The binder covers a strongly basic surface on the helix-turn-helix domain-containing protein from Actinomycetota that resembles InsJ of insertion element IS150. Lysines and arginines flank a patch of serine, proline and tryptophan, and the starting design, an acidic 69-residue minibinder, lays its second and third helices across them.

Target sequence: MGGFSMTIYDRSVRELACGLFERGLGHRAAAAHLGVPAKAVEKWFLTYRAVGRDALLDMGAHRRYDYETKVAAASAVVDGGMAGPEAMRRFGIASESPLRSWCRLYREGGAAALRPKPKGRPRKASAPATREQELEREVRRLEAQVAYLKKSIALKAELGLLPGSGRRP

Starting binder: MDKELKKLIKEFLKEAKKLGITDYDKAEFFVEEKLFEYLDENGYDDLEEREDIMYEFDILFDELFDELQ

A model of the two together, with the target as the first chain:
Amino acid sequence: MGGFSMTIYDRSVRELACGLFERGLGHRAAAAHLGVPAKAVEKWFLTYRAVGRDALLDMGAHRRYDYETKVAAASAVVDGGMAGPEAMRRFGIASESPLRSWCRLYREGGAAALRPKPKGRPRKASAPATREQELEREVRRLEAQVAYLKKSIALKAELGLLPGSGRRP
Amino acid sequence: MDKELKKLIKEFLKEAKKLGITDYDKAEFFVEEKLFEYLDENGYDDLEEREDIMYEFDILFDELFDELQ
Repeated sequence: MGGFSMTIYDRSVRELACGLFERGLGHRAAAAHLGVPAKAVEKWFLTYRAVGRDALLDMGAHRRYDYETKVAAASAVVDGGMAGPEAMRRFGIASESPLRSWCRLYREGGAAALRPKPKGRPRKASAPATREQELEREVRRLEAQVAYLKKSIALKAELGLLPGSGRRP
Repeated sequence: MDKELKKLIKEFLKEAKKLGITDYDKAEFFVEEKLFEYLDENGYDDLEEREDIMYEFDILFDELFDELQ
């Protein structure tokens, strides 16, 4: 009911924003008119400018990008210093978050990291259904970190690199 | 997926708040990084699926951030 501010982020509010953009208003003026935080409307404006009103209004329809597009966009940002919003417009990318995901992968493994993978690899279970499952995964991750740190400390102790590991000053 | 993703983002936003991360840009960065880590740890290797999740994240984050202010 009225416990959500979600009504200001509904499709109907985005439709109003598109009308304002089409009339030539920028994102700050549109945000002021709608009573929506300027940061959110800026995000809508970037989508509108890159790929048009239909993409902004139908945010449930997911876009596909070919390999060349992902590499071109990621390399333009990572290697060429292009701002994310500019890359969105140049390469027709609807949203910054997927672009940042490609950039992260590109930094780690170059263009090869963006290649389509062969089908048949089973994914793990979908997003966690319970808080207990989330906490169990976090515990496993932290246990792995602790194990790594224990190995590092043990190695430093063997090499005499820890405070107090020496026998005498 | 949408309902499951909303739950996950809410948990990461609560974690951000506990750490004193209340600025929109910093909170989005924090939660996005937590989501990347989650996807890596849980075998989301299909790039198209990751793209769909990140697109949904971009849509949902603003709503959920405002809700949890």

Every structure and outcome here is computed, not measured. Each step mutates the running best, initially the starting design, and is compared with it. Mutations always refer to the binder.

## Step 1: Y38D

Y38, in the binder's helix 2, has no stable contact with the target. With aspartate there, predicted affinity decreases. D38 makes no lasting contact either, though the binder shifts, so the contacts leave the loss unexplained.

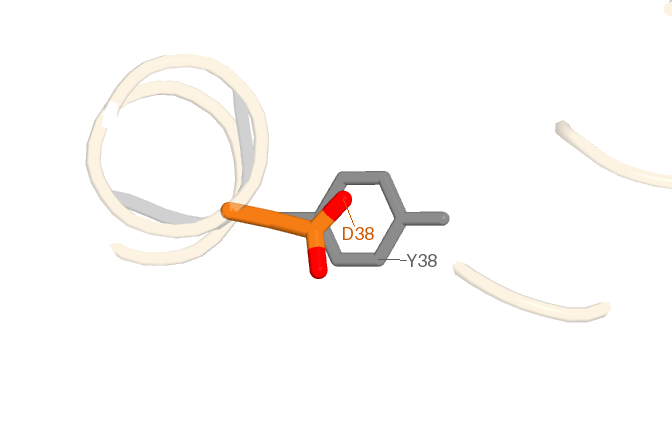
Y38D, with the old binder overlaid on the new pose and no target residue near enough to draw; close-ups show old side chains in gray, new ones in orange and target residues in blue. In every panel, a dashed line is a polar contact in that particular model; only those that persist from model to model count as bonds in the text.

## Step 2: E11M + E49Q + D52E + D58Y

E11 and E49 make no regular target contact. In helix 3, D52 meets the target's H62 and R64, while D58 forms a salt bridge with K43 and hydrogen bonds with S95 and S97. The variant is far inferior by the score and has no reliable pose. Losing D58's polar network is a plausible cause, but the mutations cannot be separated.

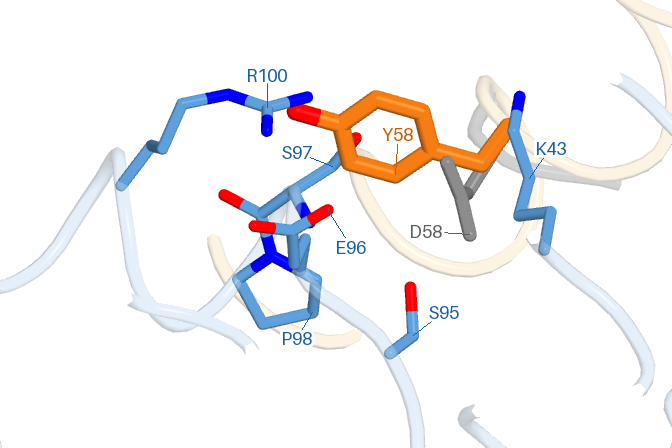
D58Y overlaid on the earlier pose, near target K43, S95 and S97.

## Step 3: D66F

D66, near the end of helix 3, rests against the target's Y9. Predicted affinity is essentially unchanged, and the mutation is not kept. The binder shifts, F66 lies against target P37, and binder I59 picks up Y9, perhaps an even trade.

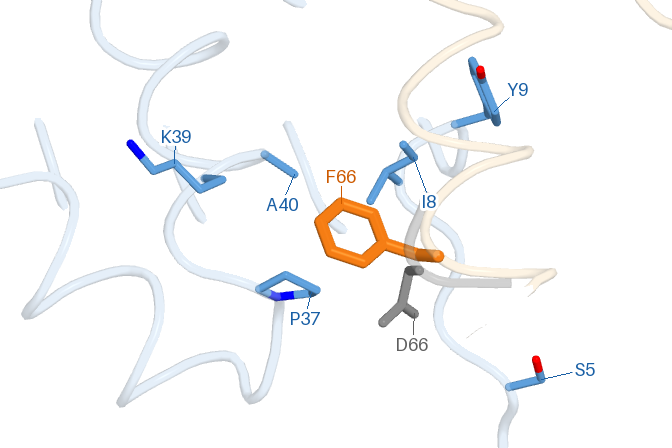
D66F with target residues including Y9 and P37.

## Step 4: E32Y + D45S + F57L + D58S

E32 pairs with the target's R100 and hydrogen-bonds to S97, beside D58's network. D45 and F57 only graze the target. Predicted affinity decreases sharply, and the binder's placement becomes uncertain. Removing both acids around S97 may be responsible.

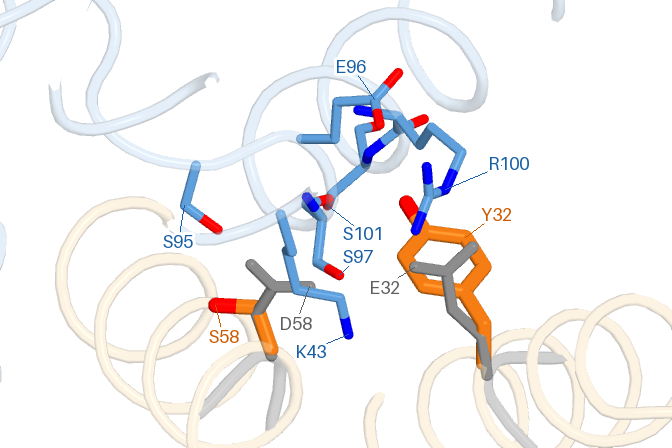
D58S and E32Y overlaid on the earlier pose, near target K43, S97 and R100.

## Step 5: D40A

D40, in helix 2, forms a salt bridge with the target's R104. By the score, alanine is about level with it and is not adopted. The bridge disappears, but the shifted pose also separates binder R50 from R104, and relief of that repulsion may compensate.

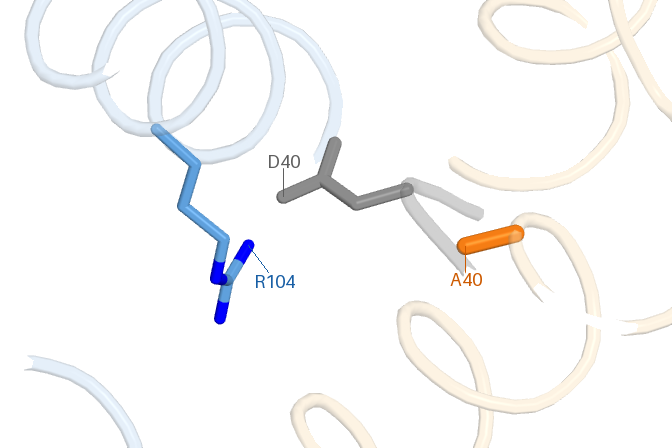
D40A beside target R104.

## Step 6: F61L

F61, in helix 3, only brushes the target's K43. The leucine variant is inferior by the score. L61 has no lasting contact, and the binder moves: its E28 gains a bridge to R100, but contacts with target M59, H62 and A40 are lost. The larger ring may help hold helix 3 in position.

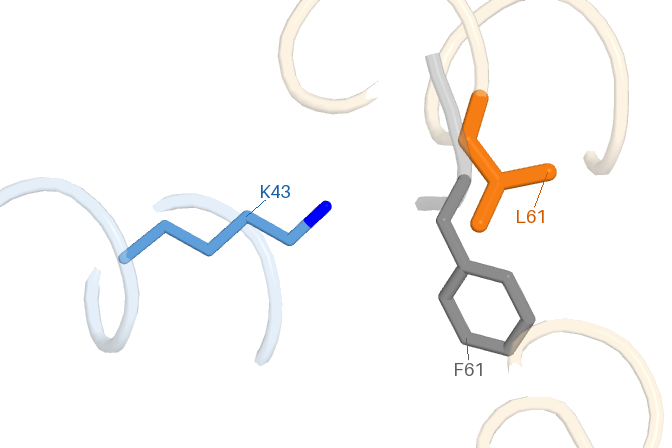
F61L beside target K43.

## Step 7: D45F + E48L + E63M + E67Y

E48 pairs with the target's R64 and E63 leans on Y9, while D45 and E67 contribute little direct contact. A large decrease in predicted affinity follows, with no dependable pose. Exchanging four acids for uncharged side chains probably weakens attraction to this basic surface.

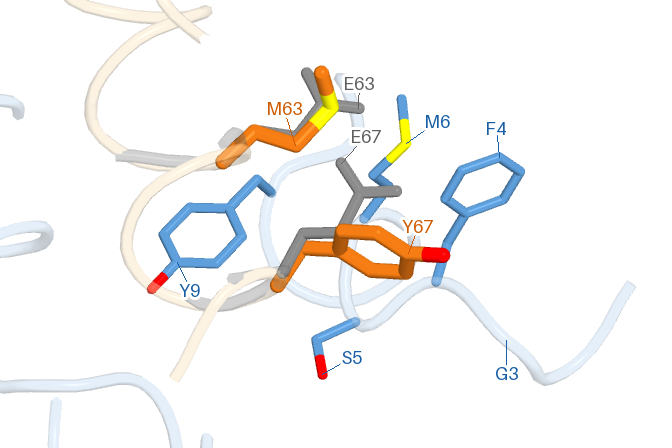
E63M and E67Y overlaid on the earlier pose, near target M6 and Y9.

## Step 8: Y44Q + M54K + E63F + E67R

M54 sits against the target's S97 and P98, and E63 against Y9. Y44 and E67 have no consistent partner. This combination is far inferior by the score, and no clear pose emerges. Lysine may suit M54's uncharged patch poorly, and the set as a whole makes the binder less negative.

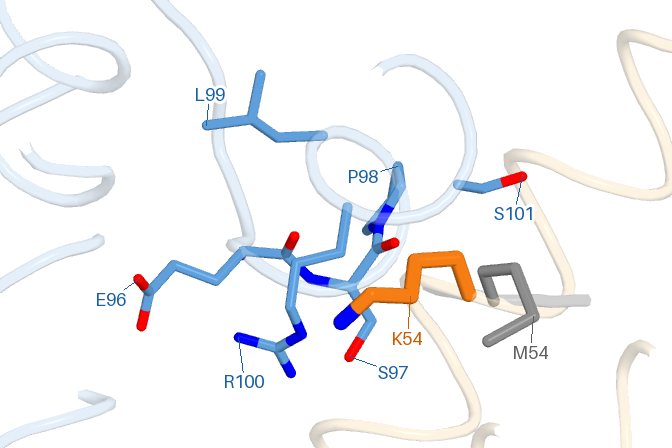
M54K overlaid on the earlier pose, near target S97, P98 and R100.

## Step 9: L47V

L47, at the start of helix 3, touches the target's L114. Predicted affinity increases, and the valine variant becomes the running best. V47 nestles against L105 and P116 as well as L114, suggesting that the shorter side chain fits this hydrophobic patch better. The binder also shifts, reaching target A144, Q145 and Y148 while giving up some contacts with S97, R64 and H62, so the benefit may not be purely local.

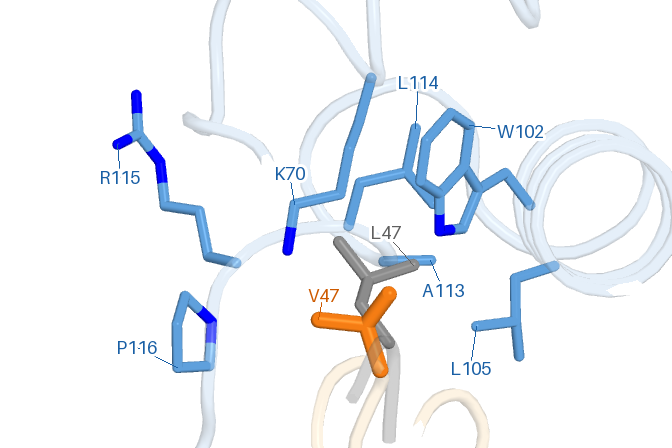
L47V among target L105, L114 and P116.

## Step 10: D40K

In the new running best, D40 still pairs with the target's R104. Reversing its charge makes predicted affinity decrease steeply. K40 merely grazes E108, and in the altered pose binder D25 and F29 lose contacts. Since alanine was tolerated earlier, the likely problem is a positive charge near R104, more than the missing bridge.

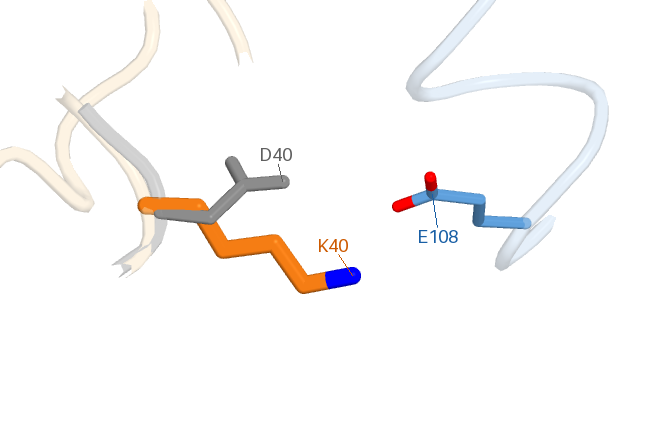
D40K near target E108, with the old binder overlaid on the new pose.

## Step 11: E33V + E37D + E41M + R50P

E33 and E41 form salt bridges with the target's R104 and R137, and E37 grazes R104 and R141. R50 hydrogen-bonds to S101 and touches L105, though it lies near the like-charged R104. The result is far inferior by the score, without a trustworthy pose. Proline could disrupt helix 3, and the lost bridges could matter too.

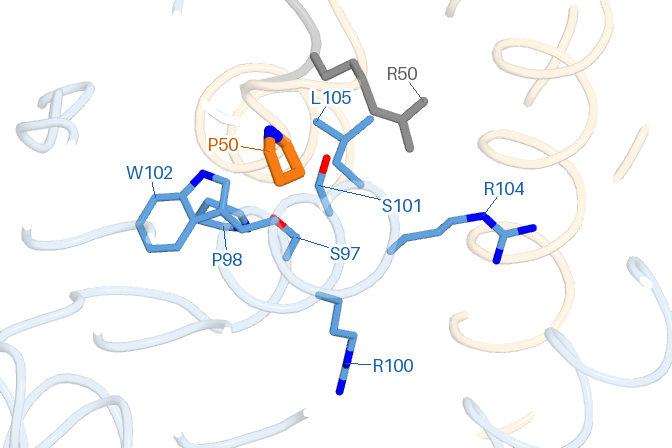
R50P overlaid on the earlier pose, near target S101, R104 and L105.

## Step 12: Y44F + D46I + E48Q + D52R

In the binder's loop, Y44 touches target R123 and D46 hydrogen-bonds to the backbone of K117. E48 contacts R64 and P116, and D52 pairs with R64. Predicted affinity decreases greatly, and the complex cannot be modelled with confidence. Stripping acids from this region while placing an arginine near R64 probably brings repulsion.

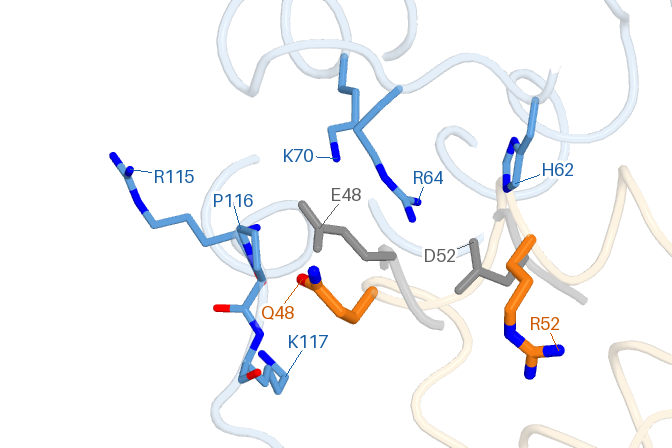
D52R and E48Q overlaid on the earlier pose, near target H62, R64 and K117.

## Step 13: Y38W + E48D + Y55Q + D66F

Y38 and D66 have no stable target contacts at this point. E48 lies against the target's R64 and P116, while Y55 touches H62 and hydrogen-bonds to the backbone of G60. The variant is superior by the score, and all four mutations pass into the running best.

D48 keeps those partners and adds salt bridges with R64 and K70. Q55 hydrogen-bonds to the backbone of R63 and touches H62 and P98. F66 again finds P37, while W38 has no regular partner. Elsewhere, binder E28 gains R100 and E32 regains S97, as contacts with A144 and Y148 fade. Better charge pairing is a reasonable explanation, but no single mutation can be credited, and D66F alone was neutral on the starting design.

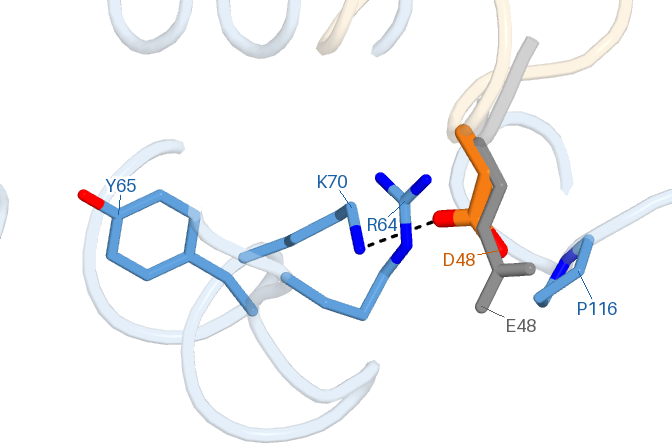
E48D with target R64, Y65, K70 and P116.

## Step 14: D40T + D46Y + D58Y + F66L

D40 pairs with the target's R104, D46 holds the backbone of K117, D58 links K43 with S95 and S97, and F66 covers P37. Here predicted affinity decreases. In a shifted pose, Y46 reaches P118 and R121 and Y58 spreads over M59 and S95 through S97, but T40 loses contact and L66 only skims the surface. The added packing apparently fails to make up for the lost salt bridges and hydrogen bonds.

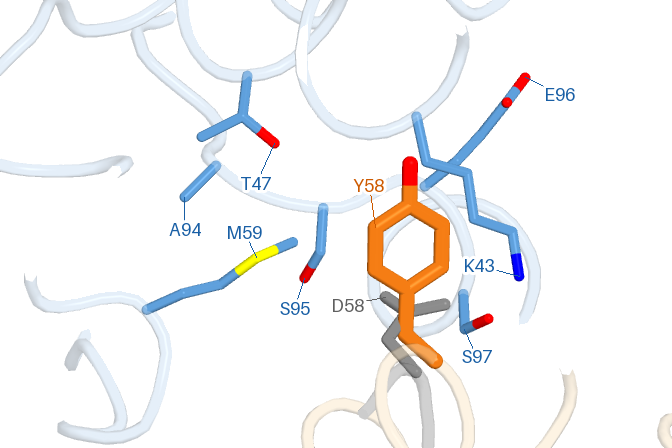
D58Y with target residues including K43, M59, S95 and S97.

## Step 15: D25N + E32S + E51K + D58L

All four acids form salt bridges with the target: D25 with K39, E32 with R100, E51 with R64 and K70, and D58 with K43. E51 also hydrogen-bonds to W102 and the backbone of Y65. By the score the variant is far inferior, and its pose is unresolved. Losing these pairs while pointing a lysine toward basic residues is the probable cause.

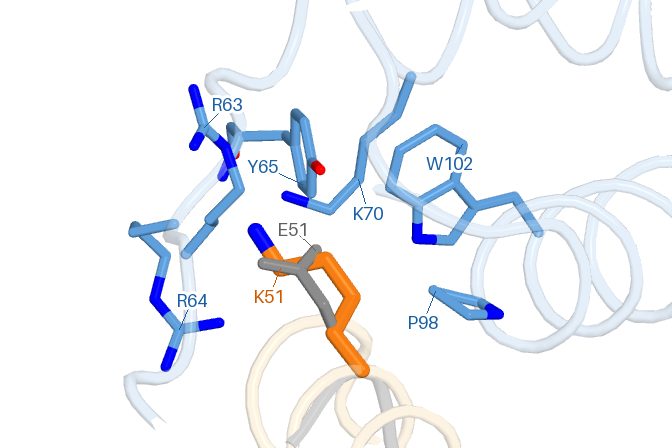
E51K overlaid on the earlier pose, near target R64, K70 and W102.

## Step 16: K7R

K7, in helix 1, has no persistent target contact. Predicted affinity holds about steady, and the running best stays. R7 finds no partner either, as might be expected of a conservative change off the interface, although binder D45 and E63 gain contacts with K117 and Y9.

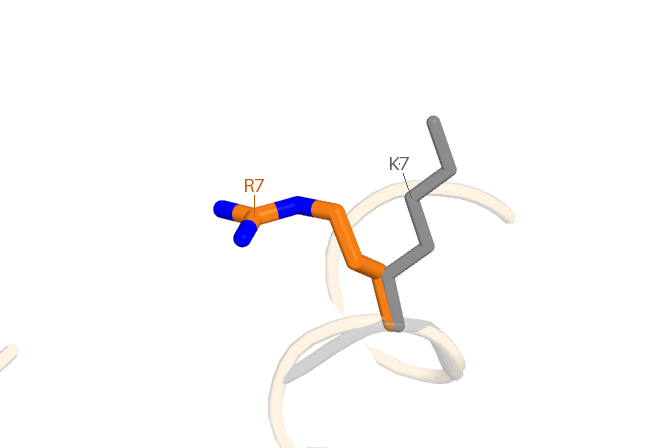
K7R, with the old binder overlaid on the new pose and no target residue near enough to draw.

## What this target wants

The best design overall comes from step 13 and carries Y38W + L47V + E48D + Y55Q + D66F. It is far superior to the start by the score, with a confidently predicted interface.

Final binder: MDKELKKLIKEFLKEAKKLGITDYDKAEFFVEEKLFEWLDENGYDDVDEREDIMQEFDILFDELFFELQ

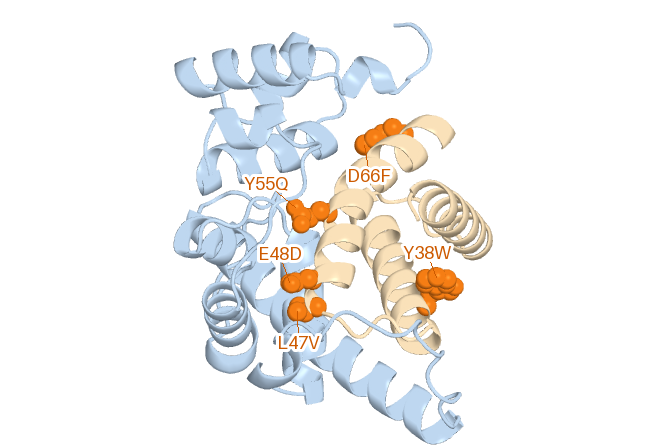
The whole final complex, with the target in pale blue, the binder in pale orange and side chains that differ from the start as orange spheres.

The predictions favor acids facing the target's basic residues. On binder helix 2, D25 meets K39, E28 and E32 meet R100, and E33 and D40 meet R104. On helix 3, D48, E51 and D52 gather around R64 and K70, while D58 and D62 meet K43. Every variant replacing D58 fares worse, though always alongside other mutations.

Between the charges, the models favor a compact hydrophobic side chain at binder position 47, where valine fits against target L105, L114 and P116. The best design also has F36 against R100 and R104, M54 against P98, and a polar Q55 bonding to the backbone of R63. Aromatic residues at binder positions 38 and 61 appear worth keeping despite little direct contact.

The predictions argue against lysine at position 40 and, less directly, against positive charge at 51, 52 or 54, proline within helix 3, and trading several acids for uncharged side chains at once.